The starting design is a nanobody (VHH) modelled against a probable nicotinate-nucleotide adenylyltransferase from the bacterial candidate phyla. Every structure and binding outcome here is computed, and none has been measured. Residues are numbered sequentially along each chain, not by an antibody scheme.

Target: MRPGATIPSSPTPWMSGGRRQRSAWKELKNRLGIIGGAFDPIHNGHLIIGQFVLEELKLDQIIFIPALNPPHKKPTTPYELRYEMTALAIQGNPKFIISDIEREISGITYTKVVIESLIQKKPGEYNLIIGADQYLEIDTWYEPEAIFKLVKVIVVPRPGYELTPELPFYQQIIRVNAPLIDISSTRIRELVKQGRSIRYLVPPPVAEYIEKKKLYQ

Starting design: QVQLQESGGGLVQAGDSLRLSCAASGRIFSNSDFGWFRQAPGKEREFVAASRQLNYYADSVKGRFTISRNNAKNTVYLQMNSLKPEDTAVYYCVARRLYFDEERGRTVEEEYWGQGTQVTVSS

Modelled complex:
């Protein structure tokens, strides 16, 4: 044990019936994760990261938020189709929910504005989950200092992206060592155009939806 | 070593106010969420208030209790107004610190508890 390290020692004094106590913070509920993106399409990389962070940080739910009017890259697939694919992907997991909150925002759907809208509708502890690639661009976001005051910012690894202590906001992010997963929506769209299988890259209902709607051809 | 230390408890009359303090080490105070929990004799420990990005309160104390911080003093407070006999309990300050452990390559959640301070509200 390192000198000066603190280990939670004994549980609080216990006045009732000998039951084991869980972490006090786990019982507070409304510990929420946020995963935003174009989801064009959503894929198993998003789901695996969501599940890993959910468990590592003992979150109650992960909220998937399809982008409506993002500030930089506008998806070519209509919002309604991307929303439906996202809903299909998370079906059957009671810890994963989808939100259409961006429909309530006029103009560009900046992350800071999306977060404010979420908090207004449902107070809670919010954890914004982003990849290392997104974090490296965070000082170009709209009002990034305000984002860090509103939510915890969780950074997961991405292939080819290294973090160093000199990066902006480094002392304020929370790193989670999720599996390094090299799945991307861009490659999925390319595979479909080539007539190649996307089996195991997306959930089966998403693959069926892509085929039925003739997306990415 | 002591990481959180409560003070300010005591015996008061119903309707009185009392302010609890929780002094934290600088390492714990930084990047931590704070909360207050209480335990009455013969009852389970219950949530009272938390200071995270936002402040949260149990329904039983909402509107009467206020959690706050003084960053210059590394101290968290619980202002308790309009005290009732059912507020009688040992009050605990708790901190949750979440950080990346470089040696383990994983995220660690640490939970620290003070020793508690007795609050007694007589009718």
């Amino acid at each position: 044990m390192r000198p000066g390290a603190t280990i939670p020692s004994s549980p609080t004094p216990w006045m009732s019936g000998g039951r084991r106590q869980r972490s006090a913070w786990k019982e507070l509920k409304n510990r929420l994760g946020i995963i935003g993106g174009a989801f064009d399409p959503i894929h198993n990389g998003h789901l695996i990261i969501g599940q890993f962070v959910l468990e590592e940080l003992k979150l109650d739910q992960i909220i998937f938020i399809p982008a409506l009017n993002p500030p930089h890259k506008k998806p070519t697939t209509p919002y309604e189709l991307r929303y439906e694919m996202t809903a299909l992907a998370i079906q059957g997991n009671p810890k994963f929910i989808i939100s259409d909150i961006e429909r309530e925002i006029s103009g560009i759907t900046y992350t800071k504005v999306v977060i404010e809208s979420l908090i207004q509708k449902k107070p809670g502890e919010y954890n914004l989950i982003i990849g290392a690639d997104q974090y490296l661009e965070i000082d170009t976001w709209y009002e990034p200092e305000a984002i860090f005051k509103l939510v915890k910012v969780i950074v997961v690894p991405r292939p080819g992206y290294e973090l160093t202590p000199e990066l902006p906001f480094y002392q304020q992010i929370i790193r989670v060592n999720a599996p390094l997963i090299d799945i991307s929506s861009t490659r999925i769209r390319e595979l479909v155009k080539q007539g190649r299988s996307i089996r195991y890259l997306v959930p089966p209902p998403v693959a069926e939806y892509i085929e039925k709607k003739k997306l990415y051809q | 070593q002591v990481q959180l230390q409560e003070s300010g408890g005591g015996l008061v009359q119903a309707g009185d106010s009392l302010r609890l303090s929780c002094a934290a080490s600088g390492r714990i105070f930084s990047n931590s969420d704070f909360g207050w929990f209480r335990q009455a004799p013969g009852k389970e420990r219950e949530f009272v208030a938390a200071s995270r990005q936002l402040n949260y309160y149990a329904d039983s104390v909402k509107g009467r209790f206020t959690i706050s911080r003084n960053n210059a003093k590394n101290t968290v407070y619980l202002q308790m107004n309009s005290l009732k006999p059912e507020d009688t309990a040992v009050y605990y300050c708790v901190a949750r610190r979440l950080y990346f452990d470089e040696e383990r390559g994983r995220t660690v959640e640490e939970e620290y508890w003070g020793q508690g301070t007795q609050v007694t509200v007589s009718s």

The nanobody gathers around target Trp25, enclosing it with Asp33 from CDR1, Ala50 and Arg52 from CDR2, and Val94, Arg96 and Glu111 from CDR3. Salt bridges flank the tryptophan: binder Asp33 pairs with target Lys152, and binder Arg52 and Arg96 with target Glu125. Framework residues cover target Ala24 and Leu28, while CDR3 extends across target Glu56, Leu57 and the stretch from Ile174 to Asn177. Each candidate is made from the running best, initially this design, and compared with it.

## Candidate 1: F34V and T107E

Combining F34V in CDR1 with T107E in CDR3 gives much lower predicted affinity. Binder Phe34 only grazes target Trp25, whereas Thr107 lies against target Glu56 and hydrogen-bonds to the backbone of target Arg175. The candidate cannot be placed reliably. A glutamate might be repelled by Glu56, but the replacements' effects cannot be separated.

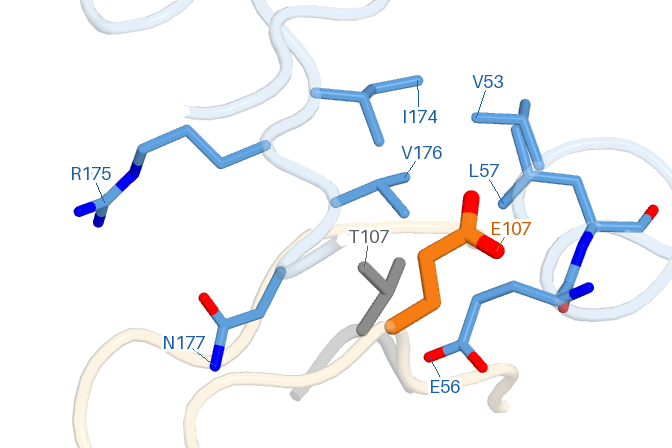
T107E overlaid on the earlier pose near target Glu56 and Arg175, with the old side chain gray, the new one orange and target residues blue. In every panel, a dashed line is a polar contact in that particular model; only those that persist from model to model count as bonds in the text.

## Candidate 2: Y56N and R96F

With Y56N in CDR2 and R96F in CDR3, predicted affinity is far lower. Binder Tyr56 originally hydrogen-bonds to the target backbone at Gly124 and Glu125. Asparagine has less reach, and phenylalanine cannot reproduce the salt bridge of binder Arg96. Either could explain why no dependable binding arrangement emerges.

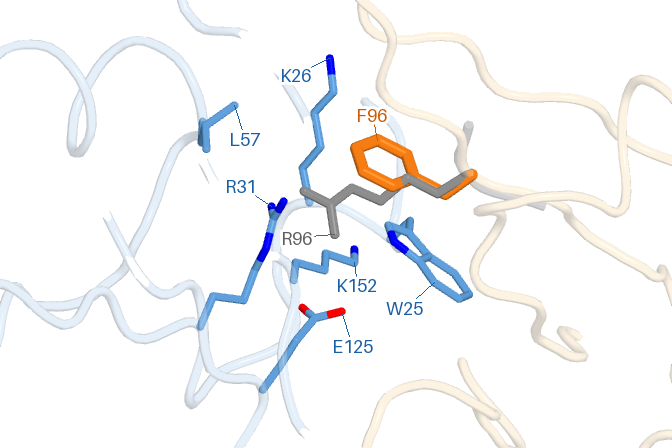
R96F beside target Trp25, Arg31, Glu125 and Lys152.

## Candidate 3: Q53E and R96H

The pair Q53E and R96H lowers predicted affinity sharply. In CDR2, binder Gln53 rests against target Leu150, Val151 and Lys152. Glutamate adds a charge there, while the shorter, mostly neutral histidine is a poor partner for target Glu125. The candidate's position is uncertain, and either replacement may be responsible.

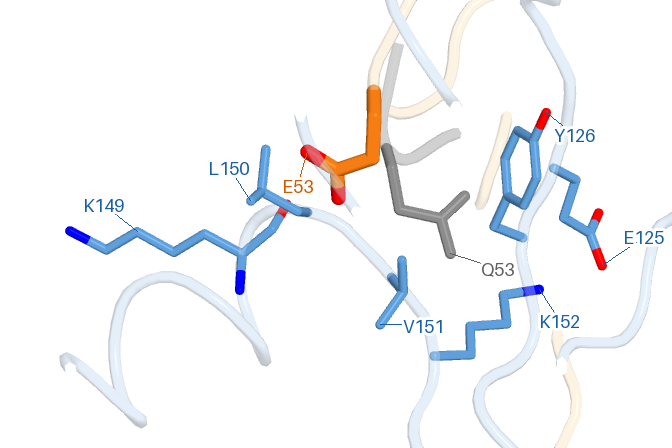
Q53E beside target Leu150, Val151 and Lys152.

## Candidate 4: D33I

For D33I in CDR1, predicted affinity is much lower. The model finds no trustworthy placement. Isoleucine could in principle lie against target Trp25, as the aspartate does, but it cannot pair with target Lys152, which suggests that the charge matters.

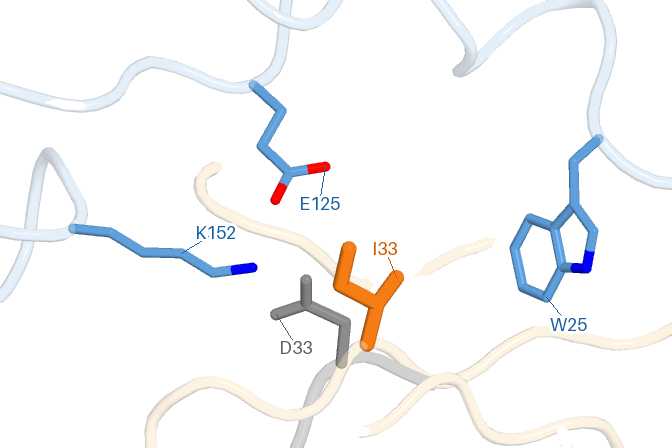
D33I among target Trp25, Glu125 and Lys152.

## Candidate 5: T107I

Made alone, T107I leaves predicted affinity far lower. Isoleucine keeps threonine's branched shape but has no hydroxyl to offer the backbone of target Arg175. That hydrogen bond is plausibly important, although the new complex is too uncertain to inspect.

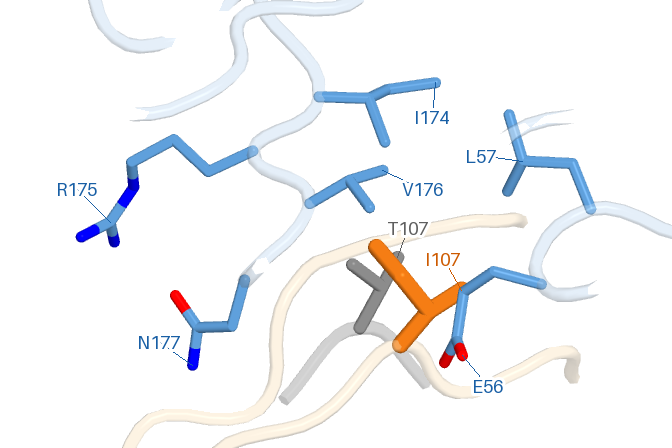
T107I near target Glu56, Arg175 and Val176.

## Candidate 6: R106Y

The CDR3 replacement R106Y brings much lower predicted affinity. Binder Arg106 hardly meets target Glu56, yet with tyrosine no reliable complex is predicted. The contacts do not explain the loss.

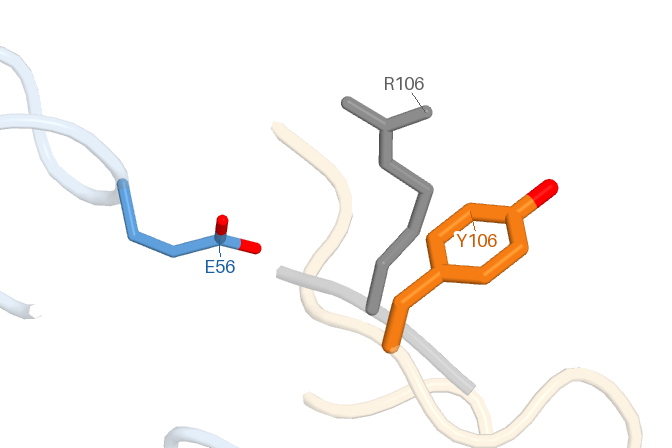
R106Y next to target Glu56.

## Candidate 7: A95P

With A95P near the base of CDR3, predicted affinity is much higher. Proline, like alanine, only brushes target Trp25, but the nanobody shifts. Its framework Arg45 now meets target Ala24 and hydrogen-bonds to the backbone of target Arg22, and its Gln53 reaches target Lys149. Binder Tyr56 gives up its bond to target Glu125, and binder Val94 its packing against Trp25.

Proline restricts the backbone, so it may hold the loop in a shape that seats the binder better. This candidate becomes the running best.

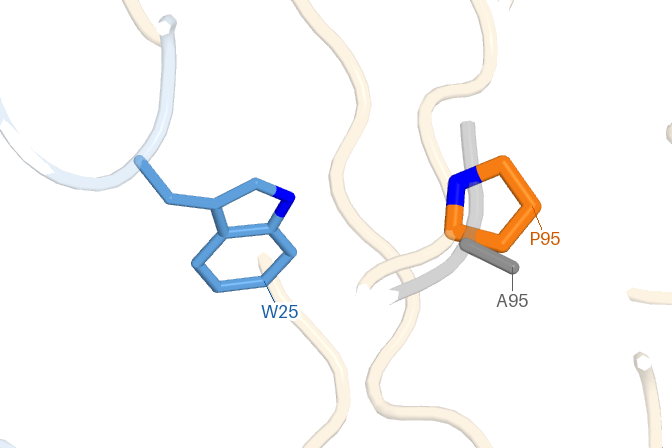
A95P near target Trp25.

## Candidate 8: D33E

Lengthening a side chain through D33E makes predicted affinity far lower. Glutamate keeps the contacts with target Trp25 and Lys152 and even adds a salt bridge to target Arg31. However, the binder moves, and its Arg45 leaves target Arg22 and Ala24. The site appears to select for length as well as charge.

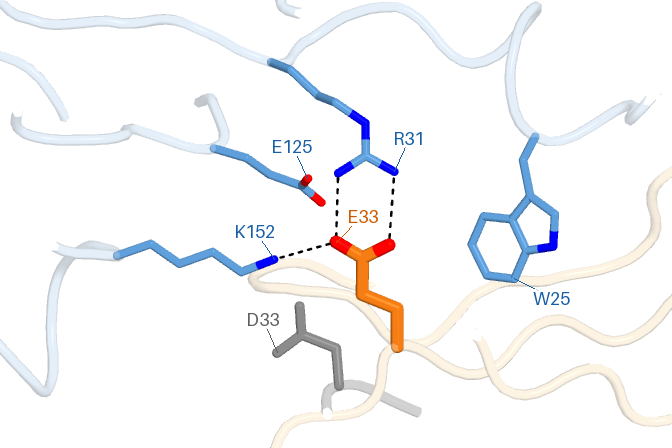
D33E among target Trp25, Arg31, Glu125 and Lys152.

## Candidate 9: L54Y

After L54Y in CDR2, predicted affinity is lower. The leucine sits against the hydrophobic target residues Ile119 and Leu150. In a shifted pose, tyrosine keeps Ile119 but trades Leu150 for target Pro123 and a hydrogen bond to the backbone of target Gly124. The smaller aliphatic side chain probably fits this patch better.

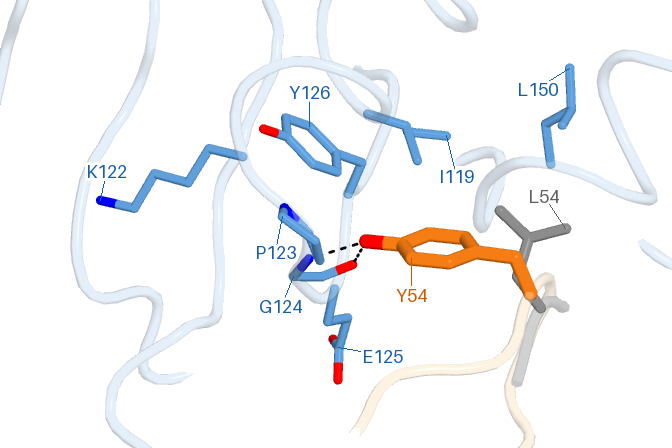
L54Y beside target Ile119, Pro123, Gly124 and Leu150.

## Candidate 10: F34I and R52V

Together, F34I in CDR1 and R52V in CDR2 give higher predicted affinity. Binder position 34 remains at the fringe of target Trp25. Binder Val52 still touches target Trp25 and Glu125, without arginine's salt bridge, and binder Arg45 gains a salt bridge to target Glu27.

Since binder Arg96 already pairs with Glu125, another arginine may be dispensable, though neither replacement is tested alone. Both join A95P in the running best.

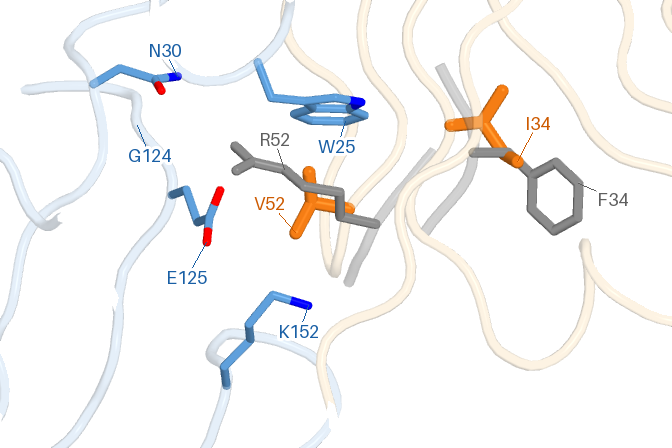
R52V and F34I with target Trp25, Glu125 and Lys152.

## Candidate 11: G35P and L98F

When G35P in CDR1 accompanies L98F in CDR3, predicted affinity is much lower. Proline meets target Trp25 more fully than glycine does. Binder Leu98 touches target Leu57, Lys152 and Ile174, but phenylalanine retains only Leu57. The nanobody shifts, and its Arg45 loses target Arg22 and Glu27. Added bulk at either site could be the cause.

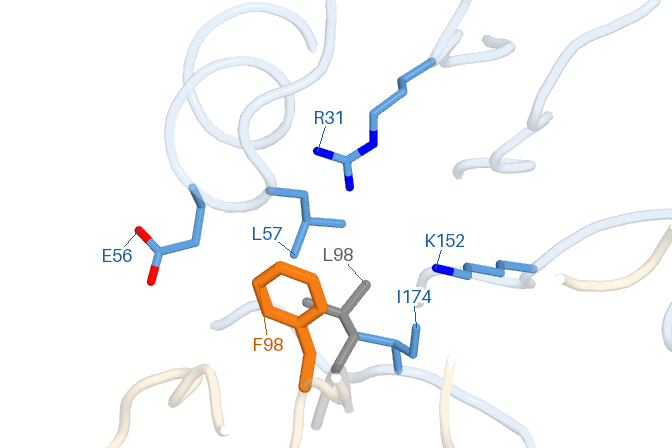
L98F near target Leu57, Lys152 and Ile174.

## Candidate 12: P95K

The replacement P95K lowers predicted affinity. Neither side chain has much contact with target Trp25, but the pose changes. Despite some gains, binder Arg45 loses its bond to target Arg22, binder Val52 leaves Trp25, and binder Leu54 leaves target Leu150. This fits the idea that proline acts through loop shape.

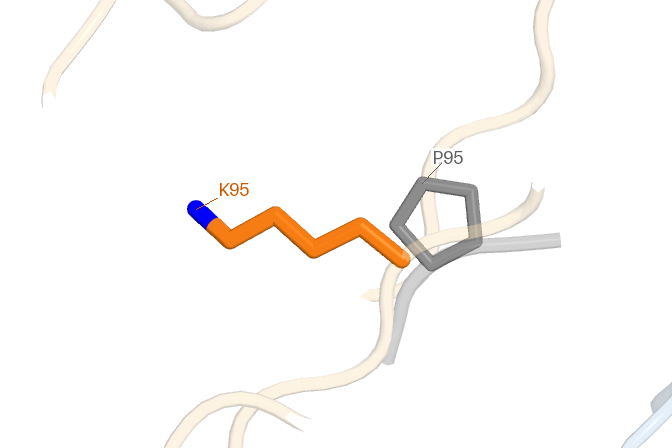
P95K, with no target residue close enough to be drawn.

## Candidate 13: E102D

Shortening a CDR3 side chain with E102D results in lower predicted affinity. Both acids form a salt bridge with target Arg175. Elsewhere, binder Tyr56 gains target Leu28 while binder Leu54 loses target Leu150. Glutamate's reach may make the pairing easier, but the contacts offer no clear explanation.

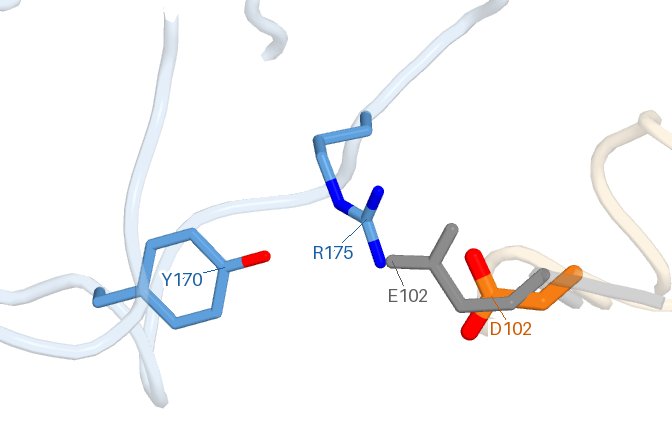
E102D beside target Tyr170 and Arg175.

## Candidate 14: D33V and Y56F

With D33V and Y56F, predicted affinity is far lower. Valine lies against target Trp25 and Glu125 but forfeits the salt bridge to target Lys152. Phenylalanine settles against target Leu28 and Gly124, where tyrosine makes little contact in the running best. The binder also moves, detaching its Arg45 from target Arg22, Ala24 and Glu27. Given D33I, the missing aspartate is a likely contributor.

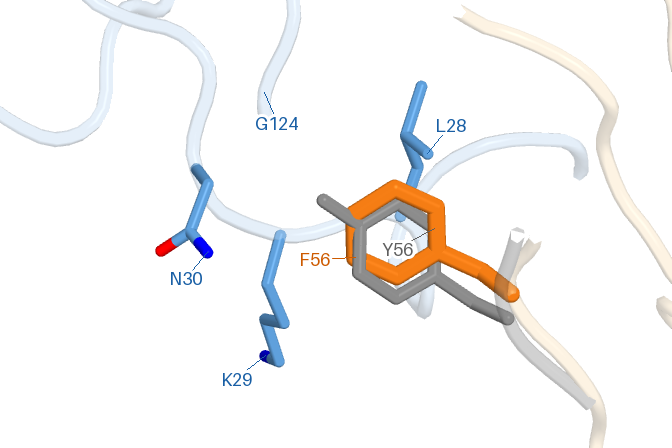
Y56F near target Leu28 and Gly124, with the old binder laid onto the new pose.

## Candidate 15: V94P

Placing V94P at the start of CDR3 yields much lower predicted affinity. The backbone hydrogen bond from this position to target Trp25 survives, but the nanobody shifts and its Arg45 loses target Arg22, Ala24 and Glu27. Valine's shape may help seat the loop in a way that proline's cannot.

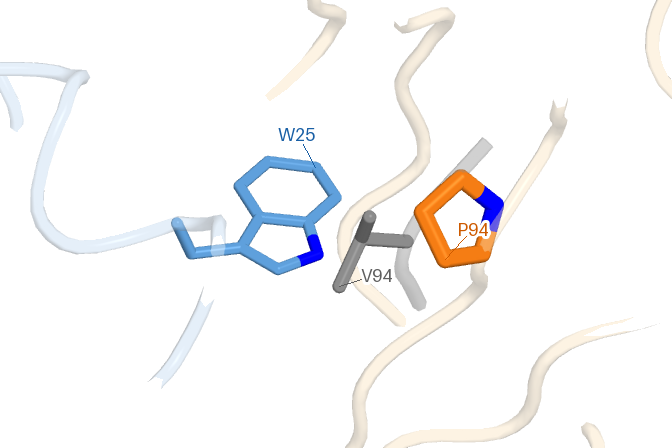
V94P beside target Trp25.

## Candidate 16: L98I

For L98I in CDR3, predicted affinity is higher. Isoleucine keeps target Lys152 and Ile174 and releases target Leu57. As the pose adjusts, hydrogen bonds form from the backbone of binder Phe47 to target Glu27 and from binder Gln53 to Lys152, and binder Tyr56 meets target Leu28. Binder Leu54 loses target Leu150, and binder Glu111 its bond to the backbone of target Trp25.

Branching closer to the backbone may allow a better overall fit. The replacement is carried into the running best.

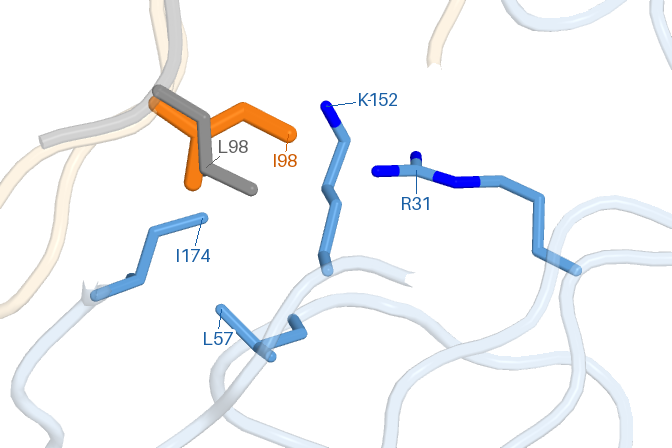
L98I among target Arg31, Leu57, Lys152 and Ile174.

## Candidate 17: V94L

Enlarging the side chain with V94L makes predicted affinity much lower. The backbone hydrogen bond to target Trp25 disappears. The binder's CDR1 picks up target Phe148 and Gln172, but its Arg45 and Phe47 lose their links to target Glu27. Leucine, like proline, seems to unsettle the seating that valine permits.

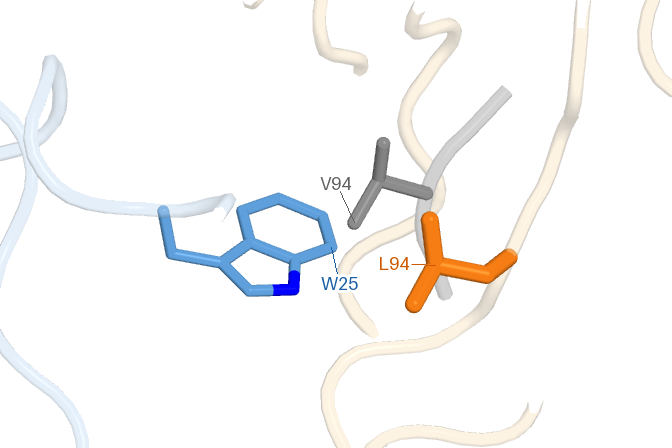
V94L next to target Trp25.

## The resulting design

The overall best is candidate 16, which carries F34I, R52V, A95P and L98I. Its modelled interface is confident, and its predicted affinity is much higher than that of the starting design.

Final design: QVQLQESGGGLVQAGDSLRLSCAASGRIFSNSDIGWFRQAPGKEREFVAASVQLNYYADSVKGRFTISRNNAKNTVYLQMNSLKPEDTAVYYCVPRRIYFDEERGRTVEEEYWGQGTQVTVSS

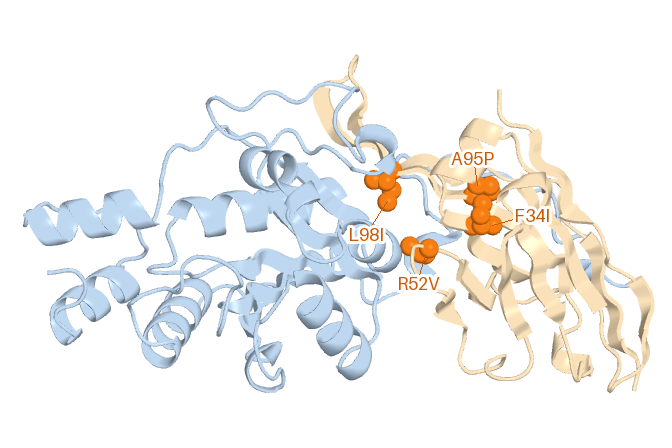
The final complex, with the target pale blue, the binder pale orange and the side chains that differ from the start as orange spheres.

The predictions favor a binder that surrounds target Trp25 and matches the charges beside it. That means a short acid at binder position 33 for target Lys152, and probably arginine at 96 for target Glu125, although Arg96 is only replaced alongside other residues. Farther along CDR3, they favor threonine at 107 for the backbone of target Arg175, glutamate at 102 for its side chain, and, for unclear reasons, arginine over tyrosine at 106.

Shape appears to matter too. The preferred binder has valine at 94, proline at 95, and aliphatic side chains at 54 and 98, with Ile34 and Val52 favored as a pair. Each rise in predicted affinity comes with new contacts from framework Arg45 or Phe47 to the target segment between Arg22 and Glu27.

The predictions argue against removing the polar groups at binder positions 33 and 107, changing the length of the acids at 33 and 102, replacing Val94, or placing aromatic rings at 54 and possibly 98. In these models, a new local contact does not make up for a shift that pulls the framework's Arg45 away from the target.